The target is a thioredoxin-like fold domain-containing protein from a Sphingomonadales bacterium, and the binder is a nanobody.

Target sequence: MPIESPKQKLYIELITGSSCPACVTIKERLKTIIDELNPEQINFQEIDVLEEIDYAVELGVINTPAIVLNGKLAFSAVPSLKKLRNTLQDYLK

Starting nanobody: DVQLQESGGGLVQAGGSLRLSCAASGSGLNIIMMGWWRQAPGKEREFVARITNAGYTYLADSVKGRFTISIDSAENTLALQMNRLKPEDTAVYYCFAVDGREYWGQGTQVTVSS

The site spans strands bearing target Y11, E13, N43, Q45 and K72, helices bearing E51, Y55 and E58, and loops bearing Q8, K9, E52 and N70. Numbering runs sequentially along each chain, without an antibody scheme. Every structure and outcome here is computed, and nothing has been measured.

Each design mutates the working design, the best nanobody so far, and is compared with it. Initially that is the starting sequence, which has no reliably predicted position on the target.

## Design 1: F96→M, R101→H, Y103→T

With the CDR3 mutations F96→M, R101→H and Y103→T, the nanobody ranks lower. Two aromatic rings and a positive charge are removed together, but neither version docks reliably, so contacts cannot explain the drop.

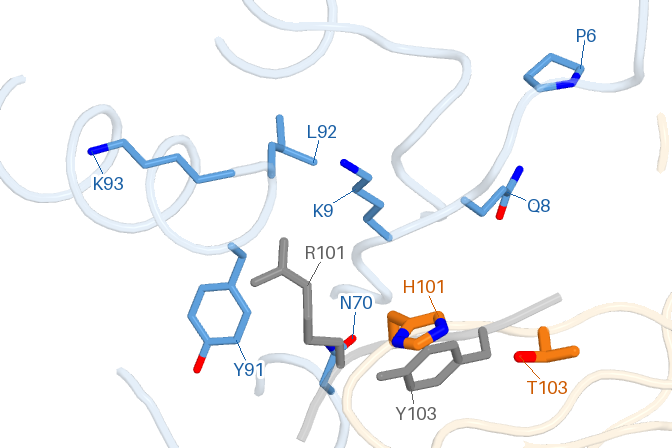
R101→H and Y103→T near target Q8, K9 and N70, with old side chains in gray, new ones in orange and target residues in blue. Here and below, any dashes link polar atoms that lie close in one sampled model; a bond that most other predictions lack is treated as absent in the text.

## Design 2: F96→L

F96→L alone is inferior by the score. Leucine keeps this CDR3 position hydrophobic while giving up the ring. The binding mode remains uncertain, leaving no structural explanation.

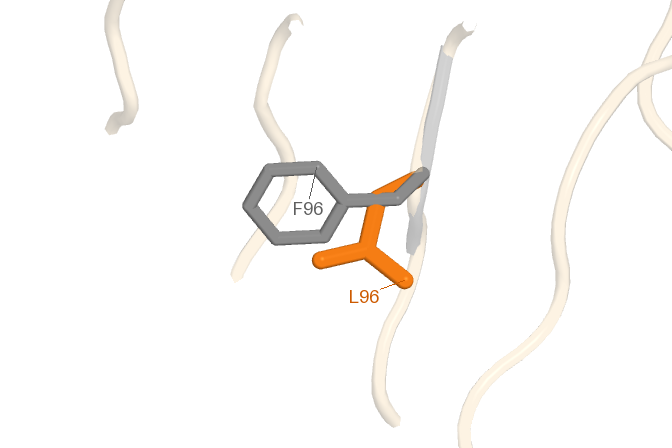
F96→L, with the old binder laid onto the new pose and no target residue close enough to draw.

## Design 3: M33→E

Predicted affinity is lower with M33→E in CDR1. A flexible nonpolar side chain becomes a carboxylate, which could be unwelcome at a site rich in glutamates. Without a dependable pose, that is only a guess.

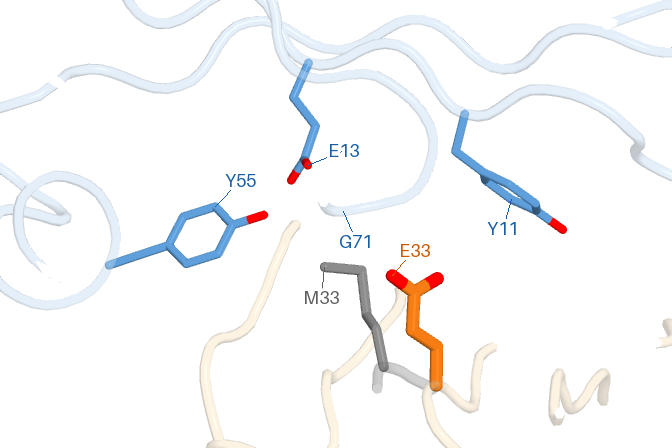
M33→E with target Y11, E13, Y55 and G71.

## Design 4: Y58→N, F96→Y, E102→G

Combining Y58→N in CDR2 with F96→Y and E102→G in CDR3 is predicted to weaken binding. The placement is still unresolved, and the three effects cannot be separated. The starting sequence remains the working design.

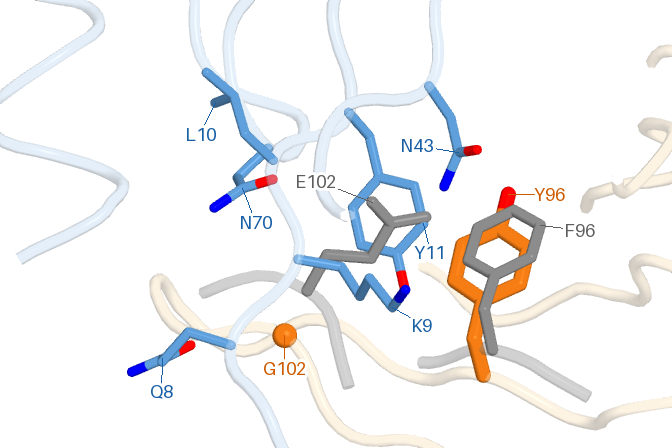
E102→G and F96→Y with target K9, Y11, N43 and N70.

## Design 5: Y58→R

Y58→R in CDR2 ranks higher, and the nanobody now takes a well-defined pose. The arginine forms salt bridges with target E51 and E52, hydrogen bonds to Q45 and the E46 backbone, and lies against I47 and E52.

Arginine's long side chain ends in a positive group with several hydrogen-bond donors. It plausibly anchors this acidic patch as neutral tyrosine cannot. This becomes the working design.

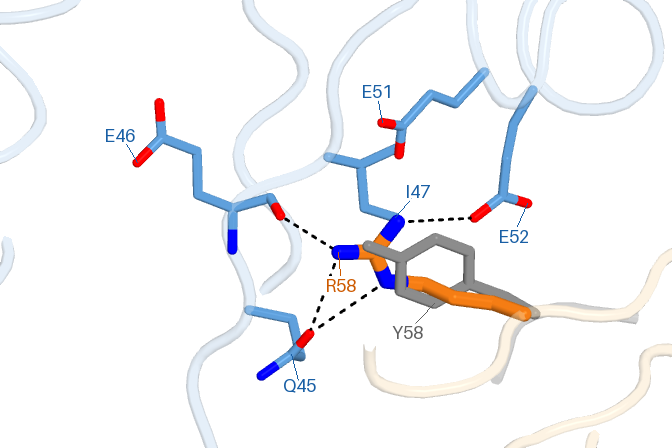
Y58→R with target Q45, E46, I47, E51 and E52.

## Design 6: A54→Y, R58→N, E102→H

The combination of A54→Y, R58→N and E102→H ranks far lower, and the pose becomes unreliable. Binder A54 only grazed target E58, whereas E102 lay along target K9 to Y11 and hydrogen bonded to N43 and the Y11 backbone. Losing R58's salt bridges is a likely cause, though the other mutations may contribute.

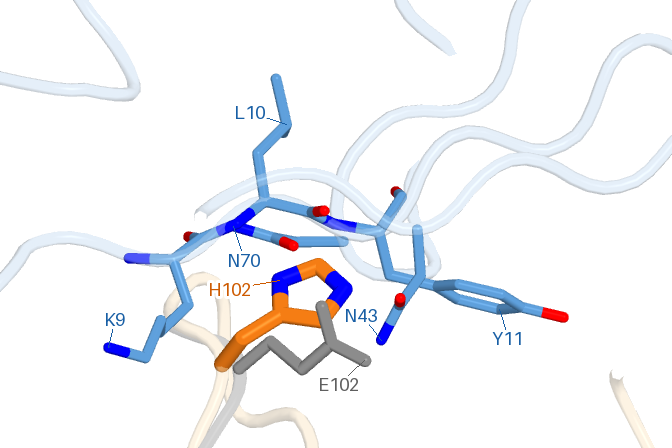
E102→H with target K9, L10, Y11, N43 and N70, the variant laid onto the earlier design's pose.

## Design 7: R58→G

R58→G is predicted to weaken binding greatly. Glycine has no side chain to reach target E51 and E52 or cover I47, and the docking is no longer trustworthy. This single mutation supports reading the arginine as an anchor.

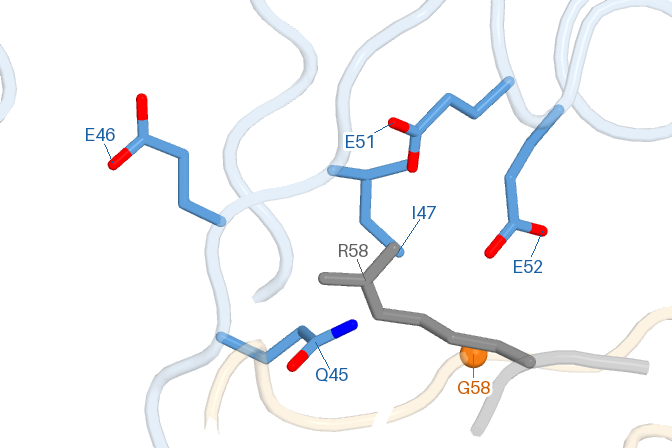
R58→G with target Q45, E46, I47, E51 and E52.

## Design 8: V98→I

Predicted affinity is essentially unchanged by V98→I in CDR3. Valine rests on target N70, and isoleucine, one carbon larger, also reaches Y11. Meanwhile the backbone of binder G100 loses its hydrogen bond to N70, perhaps offsetting the extra packing. The mutation is not kept here.

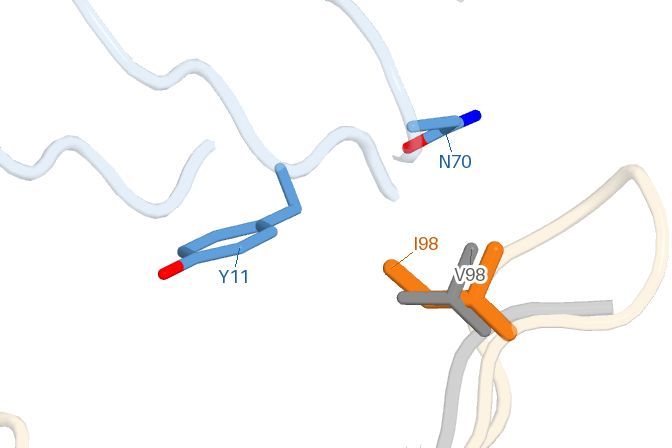
V98→I with target Y11 and N70.

## Design 9: A54→K, T57→A, V98→I

Joined by A54→K and T57→A in CDR2, V98→I gives a design that is superior by the score. The contacts hardly explain why. Binder positions 54 and 57 still only brush target E58 and E52, respectively, I98 rests on N70, and G100 again loses its hydrogen bond.

Lysine may offer some attraction to the acidic helix, although no salt bridge appears. Since V98→I alone was neutral, the CDR2 mutations probably matter, but neither can claim the gain. All three enter the working design.

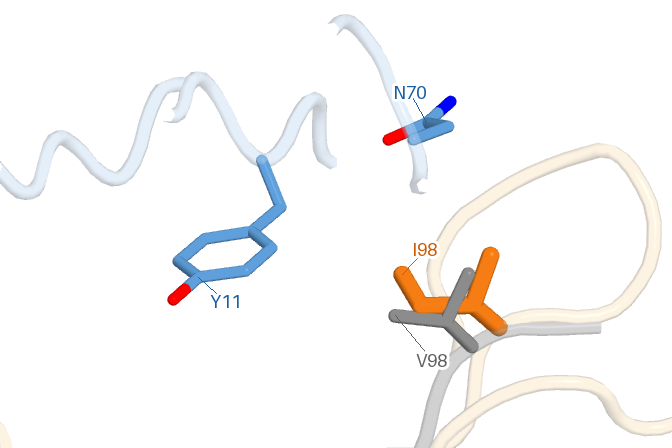
V98→I with target Y11 and N70.

## Design 10: K54→I, R58→K, I98→V

Predicted affinity is much lower with K54→I, R58→K and I98→V, and no clear pose survives. R58 had bridged to target E51 and E52 and bonded to the E46 backbone. Lysine keeps the charge but may not reproduce that spread of bonds. The simultaneous changes beside target E58 and N70 leave the cause open.

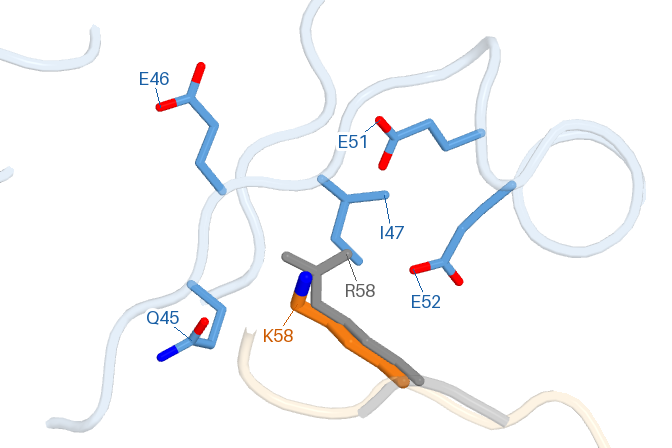
R58→K with target Q45, E46, I47, E51 and E52.

## Design 11: R101→P

R101→P in CDR3 leaves the ranking about level. Proline lies against target Q8 as arginine did, and framework W104 gains contact with target N43. The charge at this position appears dispensable, but the working design retains R101.

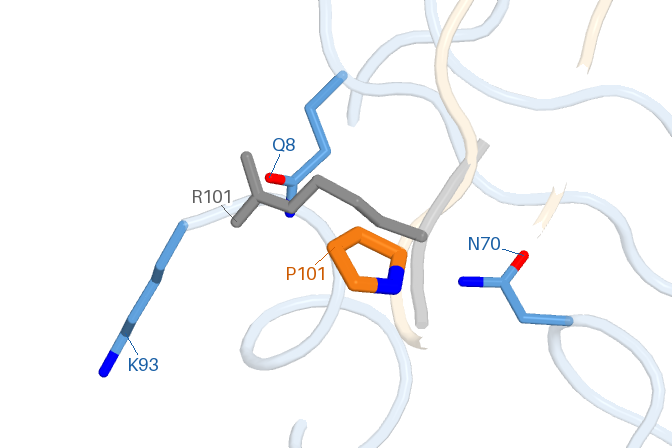
R101→P with target Q8, N70 and K93.

## Design 12: E102→N

E102→N in CDR3 is predicted to strengthen binding greatly. Glutamate paired its backbone with that of target K9 and hydrogen bonded to N43 and the Y11 backbone. Asparagine still lies against K9 and bonds to its backbone, but trades the other two partners for target N70. Binder G100 regains its backbone bond to N70, while framework R45 loses its hold on target E40.

A shorter, neutral amide can both donate and accept hydrogen bonds, and it avoids placing a charge among these polar groups. It probably seats CDR3 better against N70. The mutation joins the working design.

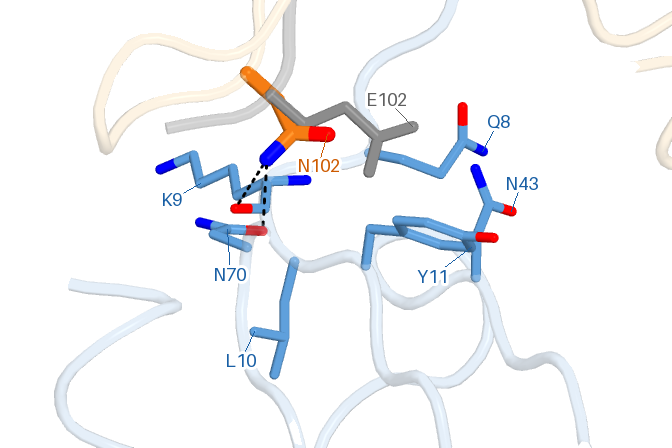
E102→N with target Q8, K9, Y11, N43 and N70.

## Design 13: M33→L, T52→F, A57→R

Together, M33→L, T52→F and A57→R are far inferior by the score. Leucine keeps methionine's contact with target Y11, phenylalanine extends threonine's packing from target Y55 to L59, and arginine, like alanine, scarcely meets target E52.

Elsewhere, binder R58 and N102 gain hydrogen bonds to target Q45 and Q8, while G100 loses its bond to N70. Added bulk may shift the fit, but the contacts single out no cause. More contact need not mean a better design.

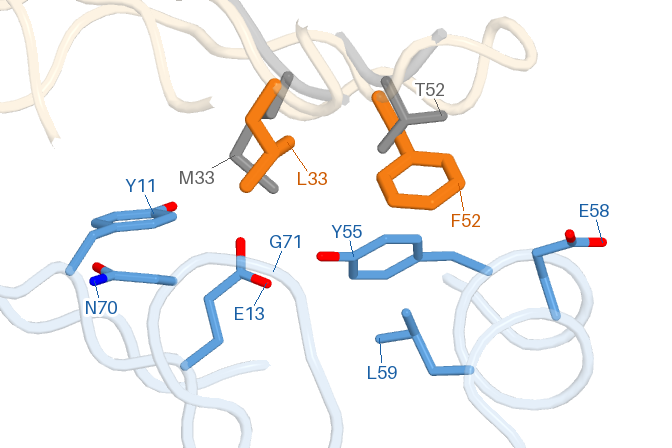
M33→L and T52→F with target Y11, E13, Y55 and L59.

## Design 14: M33→T, R58→Y, N102→L

The nanobody ranks much lower with M33→T, R58→Y and N102→L. Threonine loses contact with target Y11. Tyrosine lies on target Q45 and I47 but lacks arginine's bonds to E52 and the E46 backbone. Leucine touches target Q8 and K9 without asparagine's hydrogen bonds.

Binder I32, W37 and G100 also lose contacts. Replacing polar bonds with simple packing probably costs much, though each mutation's share is unknown.

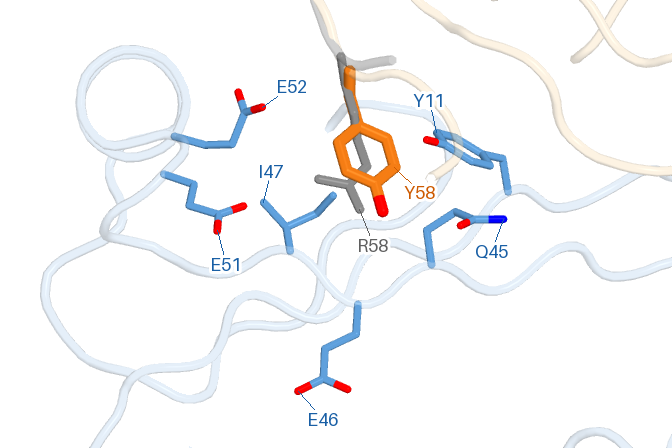
R58→Y with target Q45, E46, I47, E51 and E52.

## Design 15: G100→D

G100→D in CDR3 lowers predicted affinity. Aspartate makes a salt bridge with target K72, but glycine's backbone hydrogen bond to N70 disappears. Binder N102 gains contacts with target Q8 as R45 loses its own. The new ion pair apparently does not repay the disturbance to the loop.

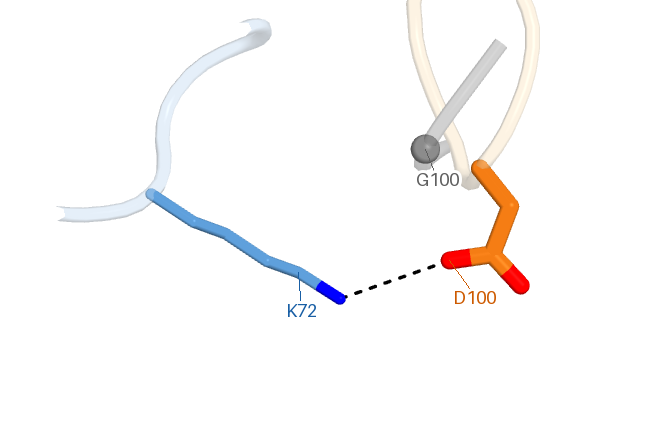
G100→D with target K72.

## Design 16: R50→Y, T52→N, I98→V

R50→Y, T52→N and I98→V are far inferior by the score, with no credible pose. In CDR2, R50 had formed salt bridges with target E13 and E52 and, like binder T52, leaned on Y55. I98 had covered target Y11 and N70. Tyrosine cannot supply those salt bridges, a plausible main loss that this design does not isolate.

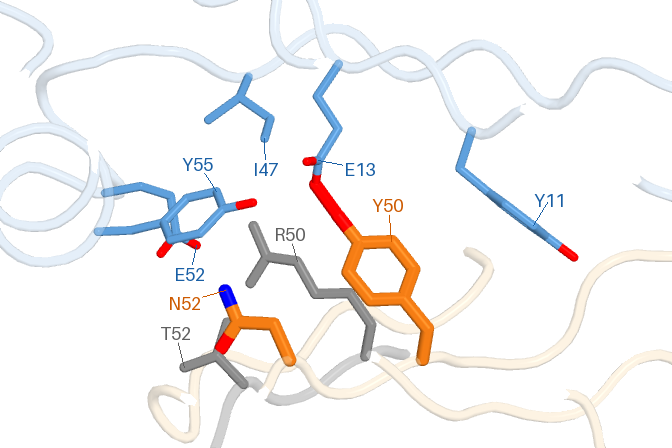
R50→Y and T52→N with target Y11, E13, E52 and Y55.

## Design 17: G100→A

G100→A ranks lower. The backbone bond to target N70 goes, and alanine finds no lasting contact in its place. As with aspartate, binder N102 replaces R45 in packing against target Q8. Two different side chains give a similar result, suggesting that this loop relies on glycine's small size or backbone freedom.

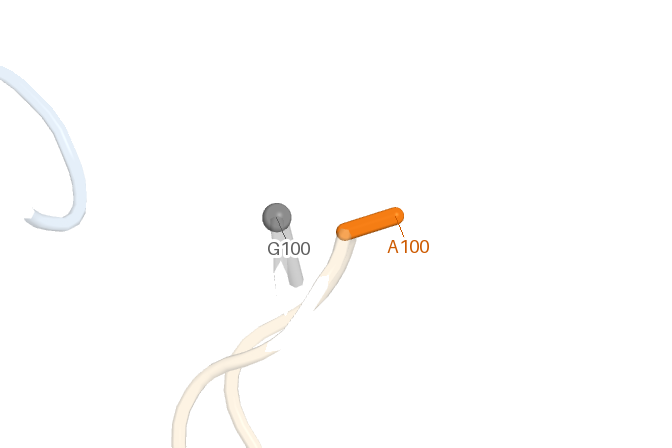
G100→A, with no target residue close enough to draw.

## Design 18: K54→G

Predicted affinity falls sharply with K54→G. In the working design the lysine now rests against target E58, which glycine hardly reaches. The framework contacts also rearrange: binder W37 leaves target Y11 and N43, F47 picks up Y11, and R45 moves from Q8 to E40.

Lost packing, lost positive charge and a looser CDR2 could all contribute. The earlier alanine also made little contact, so the size of the drop may reflect this wider shift.

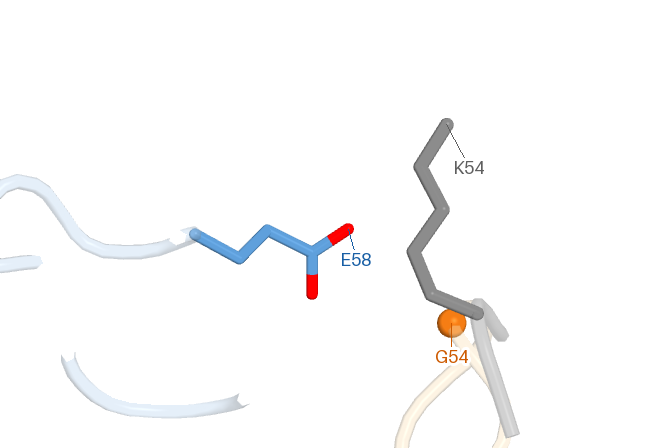
K54→G with target E58.

## Design 19: R50→T, T52→I, R58→K

R50→T, T52→I and R58→K are predicted to weaken binding severely, and the pose cannot be trusted. Both arginines that paired with target E52 are replaced, as is the threonine against Y55. Lysine's charge does not rescue this combination, though lysine is never tested alone at binder position 58.

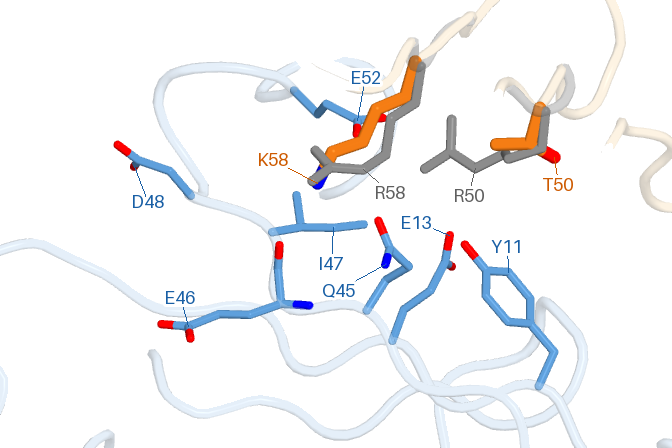
R58→K and R50→T with target E13, Q45, E46, I47 and E52, the variant laid onto the earlier design's pose.

## The resulting nanobody

Design 12 is the best overall. It carries A54→K, T57→A, Y58→R, V98→I and E102→N, ranks far higher than the start, and has a confidently predicted interface.

Final sequence: DVQLQESGGGLVQAGGSLRLSCAASGSGLNIIMMGWWRQAPGKEREFVARITNKGYARLADSVKGRFTISIDSAENTLALQMNRLKPEDTAVYYCFAIDGRNYWGQGTQVTVSS

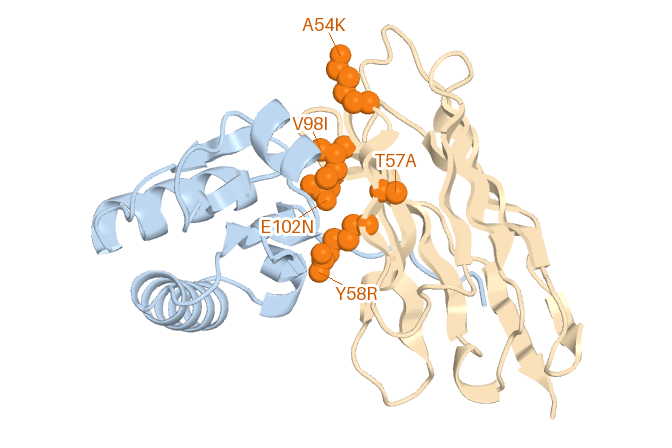
The final complex, with the target pale blue, the binder pale orange and side chains that differ from the start as orange spheres.

The predictions favor positive CDR2 side chains facing the target's acidic residues. Binder R58 has the clearest support, pairing with target E52 while bonding to the E46 backbone and covering I47. R50 bridges target E13 and E52, although it is only ever mutated in combination. K54 is favored over glycine beside target E58, and binder T52 and Y56 lie against Y55.

In CDR3, the predictions favor a small neutral amide at position 102, bonding to target N70 and the K9 backbone, and glycine at 100. Position 98 accepts valine or isoleucine, and 101 accepts arginine or proline.

Nonpolar and aromatic residues complete the modelled interface. Binder M33, W37 and I98 surround target Y11, I32 meets G71 and K72, and framework V92, Y94 and W104 cover the target's N-terminal loop. Framework R45 adds hydrogen bonds to target N43 and nearby backbone. Most of these contacts are not tested individually.

The predictions argue against replacing the CDR2 arginines, trimming position 54 to glycine, keeping glutamate at 102 or adding a side chain at 100, even one that makes a new salt bridge.